# Mutating a minibinder against a VapC toxin

The binder covered a mostly helical surface of a Microbacterium VapC family toxin, from a type II toxin-antitoxin system, where hydrophobic side chains lay among charged ones.

Target: MILYVDASAVVPLVFDEPTSTRCRHLWDSASAFVSARATYVEVAAAIASAVRASRIDQTEADEARVLLDILWSDVSVVELDELLMLSAADCAREFRLRGYDAVHCASAISAAGVDAVSASGDRALLRAWLEVGLTVADVAE

Starting 68-residue binder: QPSKFFKVILKKLGKRVEEGEENLIKLLVKIYKKYLGKNSEEIEEFAKNKDKEKIKEFVEELEKILNQ

Computed backbone of the complex, before any changes:
């Protein structure tokens, strides 16, 4: 299967979270990985935020950044060009999504081919994906 | 069955350690323990001592295991 991931499905792969085991299983079941260009910076910001919250130390954050770069090298990236961003604006209006969720909604739709699954822990995004007919995986389950 | 996720990470980390990024040895050991599902006292010694000959032996053995 082709696995589309938002940041909530990648963060558990780079440092330990309650959802890490499920995210690794999803990754293991995939033959290809897709995400939006913005996901990289979202994950980098989550690592930094985890340090500020004392959930991980700086050594763990440095390790997480190495893991992110390794994983990212295997990801097919949906670029945030004008056409995609117009689609994301429509998603934001139609499904009442925040900006990054709207980008993931549009990006997953653009990556929706045969044998695709879209993974997230975000309930609003998962709901929007289901409404447009995508197959989803809730990483929080 | 061994996780494909950890196997991919180990292969890429092992290559970077081989190419001279010795600062990644502790991470490599950490991921290897998760792949095996167990500790190894010999592996912990690699992380602490930074013995270049033992690091080379460890990476070579890792490559053999990952290619099985």
């Amino acid at each position: 299967m082709i696995l589309y991931v938002d940041a909530s499905a990648v963060v558990p792969l780079v440092f330990d979270e309650p959802t890490s085991t499920r995210c690794r299983h999803l990754w293991d079941s995939a033959s290809a990985f897709v995400s939006a260009r913005a996901t990289y910076v979202e994950v980098a910001a989550a690592i930094a935020s985890a340090v500020r919250a004392s959930r991980i130390d700086q050594t763990e954050a440095d390790e997480a950044r190495v893991l992110l770069d390794i994983l990212w090298s295997d990801v097919s990236v949906v670029e945030l060009d004008e056409l995609l961003m117009l689609s994301a604006a429509d998603c934001a209006r139609e499904f009442r999504l925040r900006g990054y969720d709207a980008v993931h909604c549009a990006s997953a739709i653009s990556a929706a081919g045969v044998d695709a699954v879209s993974a997230s822990g975000d309930r609003a995004l998962l709901r929007a994906w289901l409404e447009v007919g995508l197959t989803v995986a809730d990483v929080a389950e | 069955q061994p996780s494909k996720f950890f196997k991919v990470i180990l292969k890429k980390l092992g290559k970077r350690v081989e190419e001279g990024e010795e600062n990644l040895i502790k991470l490599l050991v950490k991921i290897y323990k998760k792949y095996l599902g167990k500790n190894s006292e010999e592996i912990e010694e690699f992380a602490k001592n930074k013995d270049k000959e033992k690091i080379k032996e460890f990476v070579e053995e890792l490559e053999k295991i990952l290619n099985q």

The binder's first helix ran from target R24, W27 and D28 across L67, I70 and L71 to D74. Its second helix met target E63, V66, L67 and D16. All structures and binding changes here were computed, and none was observed experimentally. The best design so far, initially the starting binder, served as each round's reference.

## Round 1

Binding after V8N and K26P was predicted to be stronger. In the first helix, V8 had only grazed target D74, whereas the amide of N8 hydrogen-bonded to it, a plausible source of the gain. In the second helix, P26 brushed target E63, where K26 had made no lasting contact. Binder I9 lost its contact with target I70. Both mutations were carried forward.

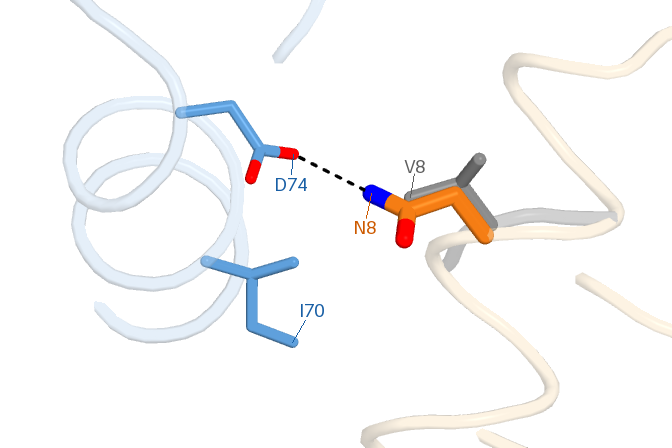
V8N beside target I70 and D74, with the old side chain gray, the new one orange and target residues blue. Dashes in these pictures mark polar contacts in a single prediction; the text goes by what most predictions agree on, which may be fewer bonds.

## Round 2

Swapped into the reference, R16H and L27I impaired modelled binding. Binder position 16 lost a faint contact with target V66, while I27, in the second helix, lay against target E63, V66 and L67 as leucine had. Isoleucine's branching near the backbone may have fitted less well, but the contacts offered little explanation.

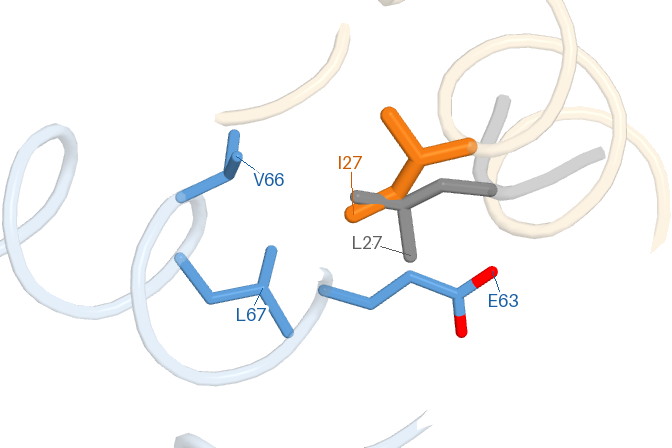
L27I with target E63, V66 and L67.

## Round 3

For K12V with L27F, the computed verdict was a large loss. Binder K12 had rested against target I70, hydrogen-bonded to S73 and formed a salt bridge with D74. Short, uncharged valine kept only the I70 contact. F27 retained leucine's partners, though its bulk may also have been costly.

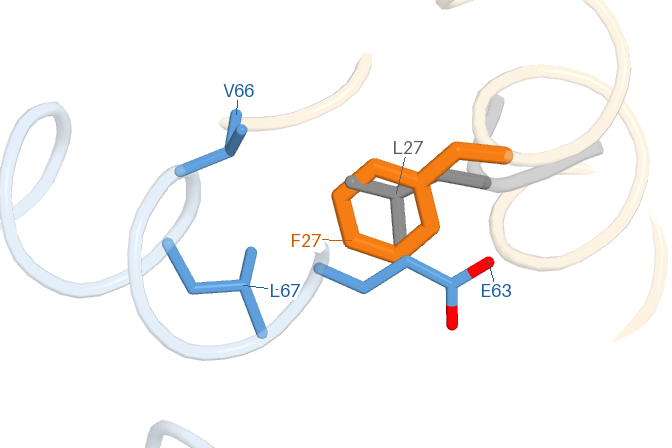
L27F against target E63, V66 and L67.

## Round 4

With F6N and L27D, affinity was expected to fall sharply. Binder N6 gave up phenylalanine's packing against target R24, and D27 kept only target V66, probably because a carboxylate suited neither greasy L67 nor acidic E63. Binder I9 regained target I70, but S3 and K4 each lost a hydrogen bond to target D28, and K34 lost its salt bridge with target D16.

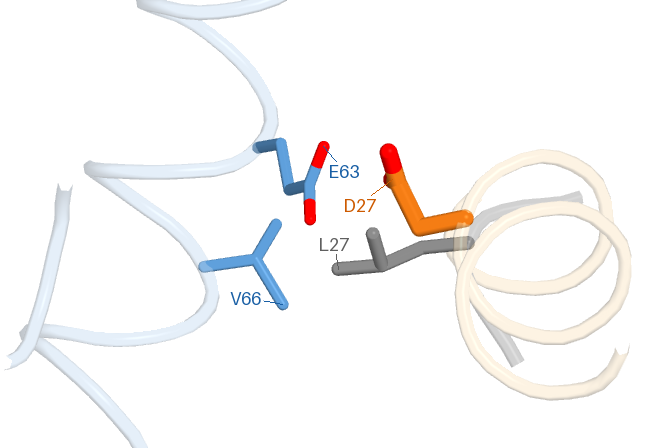
L27D near target E63 and V66, with the old binder laid onto the new pose.

## Round 5

With F6E, I9L and L24Y in place, the target was engaged far worse in the model than by the reference. Binder L9 added target I70 to its L67 contact, and Y24 stayed on target V66. E6 made no lasting contact with target R24 despite their opposite charges, and hydrogen bonds from binder S3, K4 and N8 disappeared. As in round 4, removing the ring at position 6 may have loosened the helix's start.

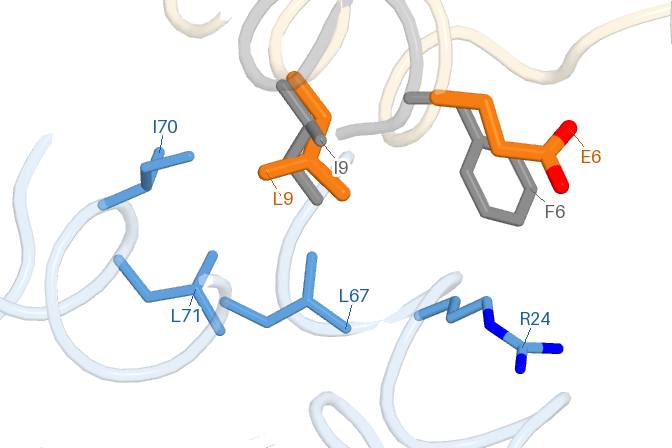
I9L and F6E with target R24, L67, I70 and L71.

## Round 6

The F6R, L13M and L24Q variant showed far poorer predicted binding. It could not be placed reliably, so its contacts were unknown. Binder F6, L13 and L24 had covered target R24, I70 and V66, respectively. Putting arginine opposite arginine, and polar glutamine opposite valine, could each have hurt.

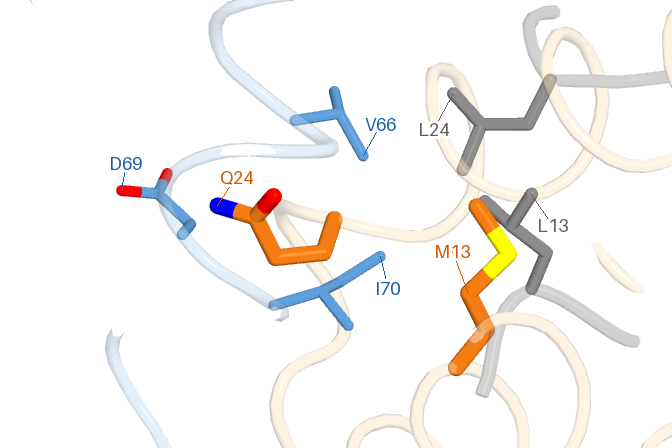
L13M and L24Q with target V66, D69 and I70.

## Round 7

Predicted binding after F5I, F6Y and I9M, all in the first helix, was stronger. Binder F5 had touched target L13, R24, W27 and L71, whereas I5 settled against W27 and F33 and kept the backbone hydrogen bond to D28. Y6 preserved the ring's packing against target R24 and added a hydrogen bond to it. Flexible M9 reached target L71 as well as L67. The credit could not be divided, and all three joined the reference.

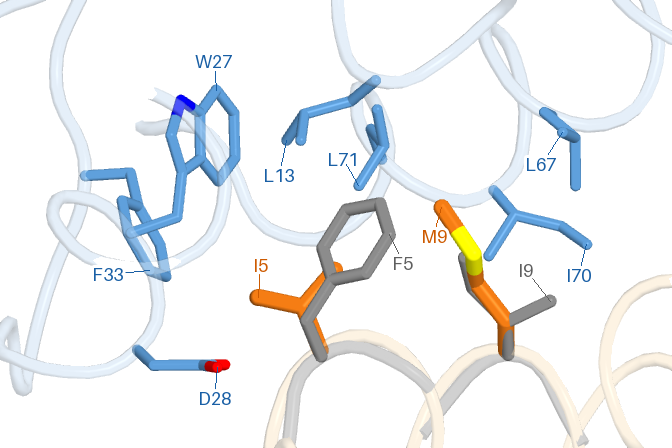
F5I and I9M with target L13, W27, D28, F33, L67, I70 and L71.

## Round 8

Introducing K12R and I31W greatly impaired computed binding. Binder R12 reproduced lysine's contacts with target I70, S73 and D74. W31, in the second helix, touched target L67 as isoleucine had, but binder L27 lost that partner, while S3 gained target R24. The bulky indole may have disturbed the packing around L67.

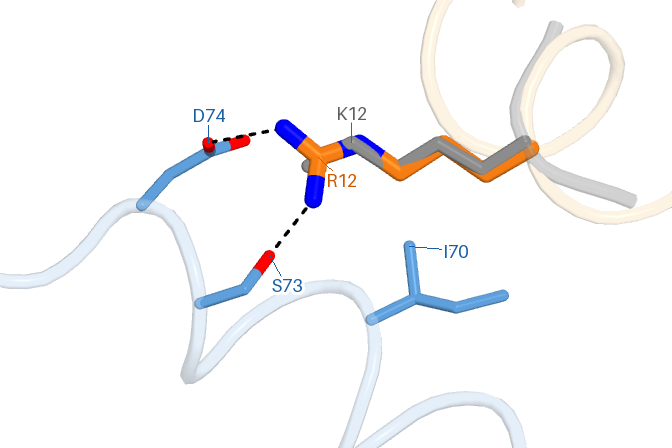
K12R with target I70, S73 and D74.

## Round 9

The predicted verdict on I5F, V17I and E41K was a loss. Binder F5 recovered target L13, R24 and L71 but left F33, and binder K30 added packing against target E63. Positions 17 and 41, the latter in the third helix, made no lasting target contact before or after. The contacts did not explain the decline.

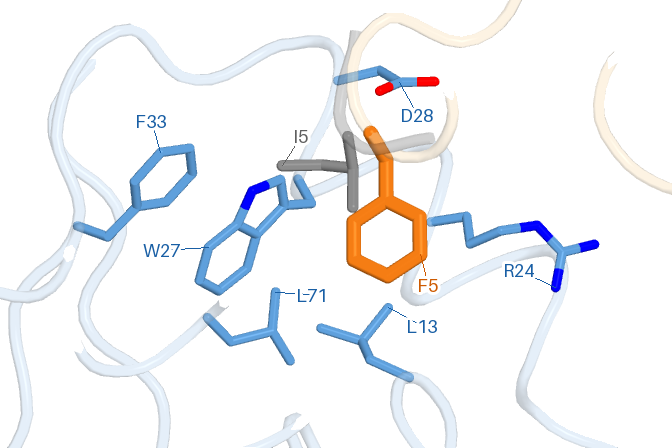
I5F with target L13, R24, W27, D28, F33 and L71.

## Round 10

Given L13M and K34E, affinity was expected to decrease. Binder M13 only skimmed target I70, which leucine had covered. Reversing the charge at binder position 34 removed the salt bridge with target D16, and binder I31 also slipped off target L67. Both the looser packing and the lost charge pair probably mattered.

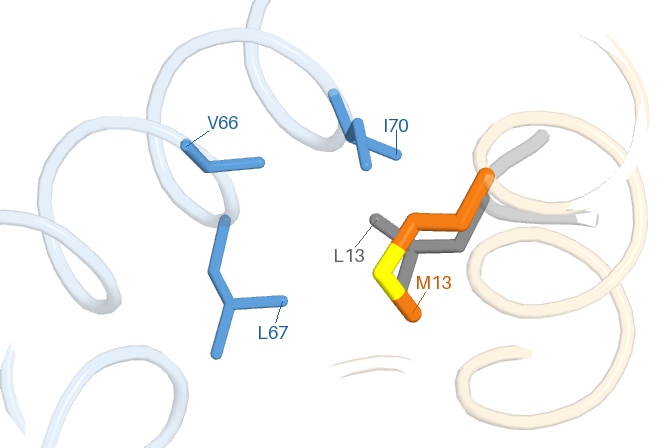
L13M with target V66, L67 and I70.

## Round 11

Carrying I5F and N8T, the binder was predicted to engage the target about as well as the reference did. F5 again traded target F33 for L13, R24 and L71. T8 lost the hydrogen bond to target D74, while binder M9 gained target I70. Neither I5 nor the N8 hydrogen bond seemed essential, although opposing effects could have cancelled. The reference was retained.

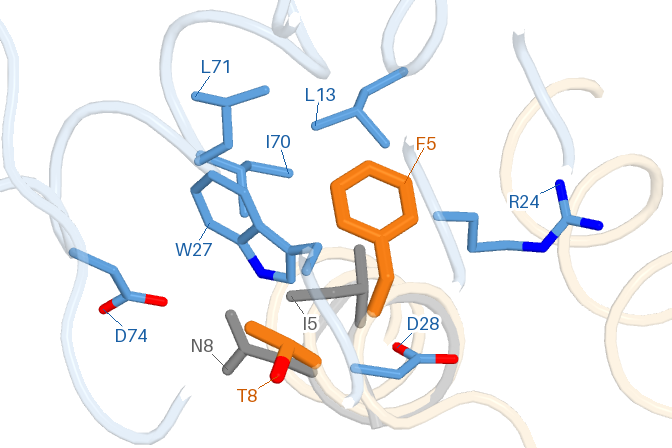
I5F and N8T with target L13, R24, W27, D28, I70, L71 and D74.

## Round 12

The S3A, K30R and I31L variant showed much poorer modelled binding. In the loop before the first helix, A3 lacked the hydroxyl that had bonded to target D28. Binder R30 kept the salt bridge with target E63, but L31 scarcely reached target L67. Binder I5 shifted from target F33 toward R24 and L71. Weakened anchoring of both helices was a possible cause.

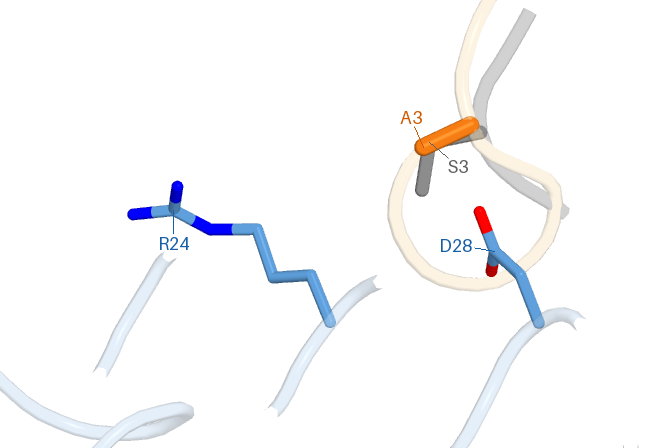
S3A near target R24 and D28.

## Round 13

Binding after S3T and Y6L was computed to be weaker. Binder T3 leaned on target D28 without hydrogen-bonding, despite its hydroxyl, and L6 touched target R24 without tyrosine's hydrogen bond. Binder I5 exchanged target W27 and F33 for R24 and L71. The missing bonds may have let this end of the helix shift.

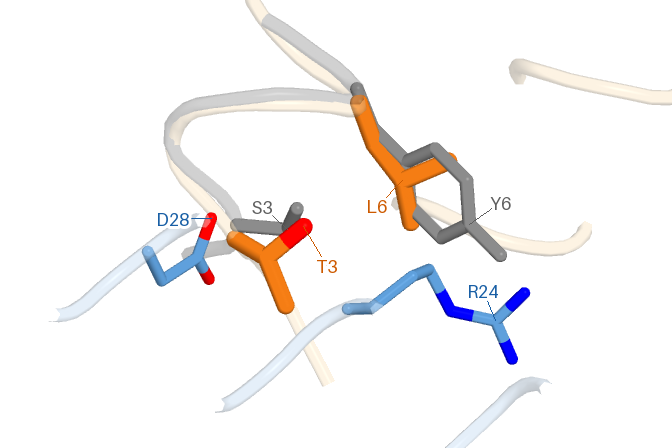
S3T and Y6L with target R24 and D28.

## Round 14

Placed in the reference, K4V and R16K left predicted binding essentially unaltered. Binder V4 lost lysine's packing against target D28 and the bond to that residue's backbone, but kept its own backbone hydrogen bond to D28. Position 16 swapped a glancing contact with target V66 for one with I70. Neither original side chain appeared critical, and the reference stood.

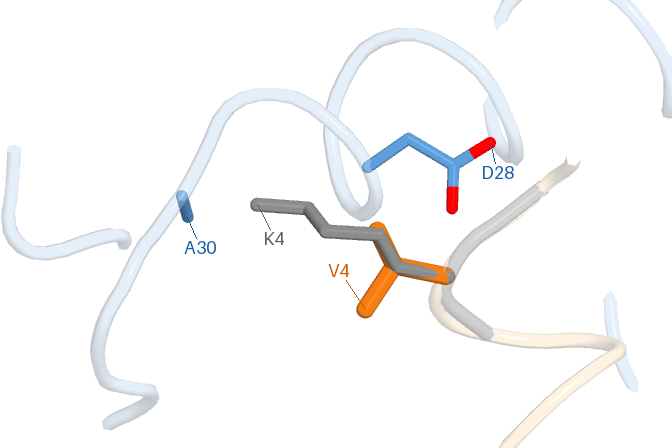
K4V near target D28 and A30.

## Round 15

For I5F with L27F, the modelled verdict was a heavy loss. Binder F5 made its familiar contacts, M9 gained target I70, and F27 kept target E63, V66 and L67. However, binder I31 lost target L67, and K34 lost target D16. Since I5F had been tolerated in round 11, the larger ring at 27 was the likelier cause, perhaps by displacing the second helix.

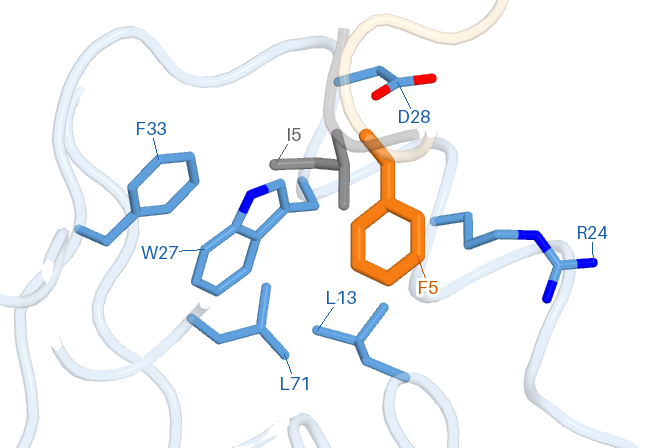
I5F among target L13, R24, W27, D28, F33 and L71.

## Round 16

With I5E and K12G, affinity was expected to drop steeply. The model found no trustworthy arrangement for the complex. Glutamate replaced the binder side chain that had nestled against target W27 and F33, near acidic D28. Glycine, a poor helix former, removed the side chain serving target I70, S73 and D74. Either could have been damaging.

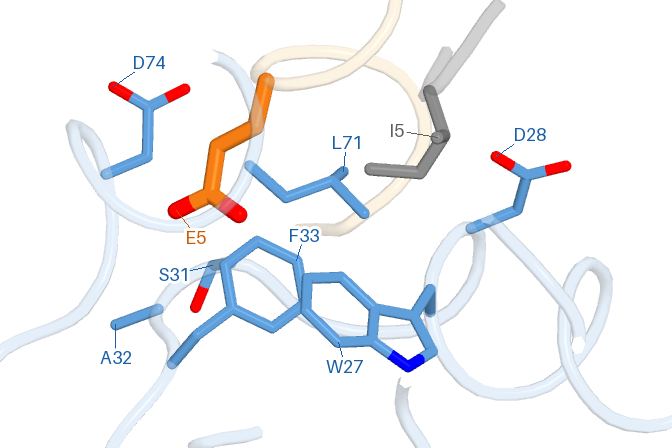
I5E with target W27, D28, S31, A32, F33, L71 and D74, the variant laid onto the earlier design's pose.

## What the target wanted

The best design came from round 7 and carried F5I, F6Y, V8N, I9M and K26P. It was predicted to bind better than the start, with a confidently modelled interface.

Final binder: QPSKIYKNMLKKLGKRVEEGEENLIPLLVKIYKKYLGKNSEEIEEFAKNKDKEKIKEFVEELEKILNQ

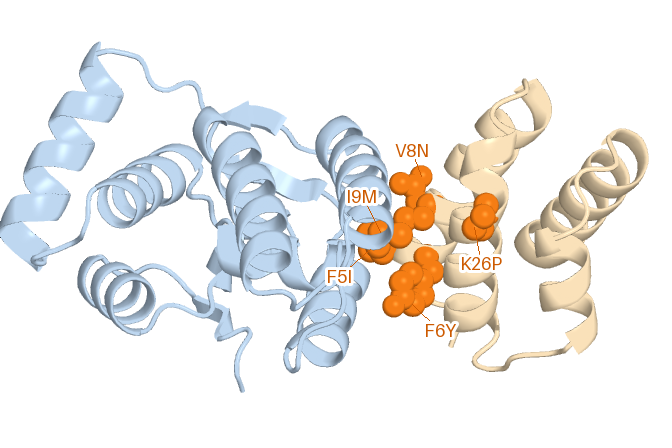
The final complex, with the target pale blue, the binder pale orange and side chains differing from the start as orange spheres.

Mutations always came in groups, so preferences at single positions remained inferences. In the binder's first helix, the predictions favored isoleucine or phenylalanine at 5 against target W27, an aromatic ring at 6 against target R24, and methionine at 9 across target L67 and L71. Moderately sized aliphatic residues completed the core: binder L13 on target I70, L24 on V66, L27 on V66 and L67, and I31 on L67.

Around that core, the predictions favored binder S3 bonding to target D28, and lysines at 12, 30 and 34 pairing with target D74, E63 and D16. Binder positions 4, 8 and 16 tolerated some change. The predictions argued against charge at 5 or 27, removing the ring at 6, large aromatics at 27 or 31, shortening K12 and reversing the charge of K34.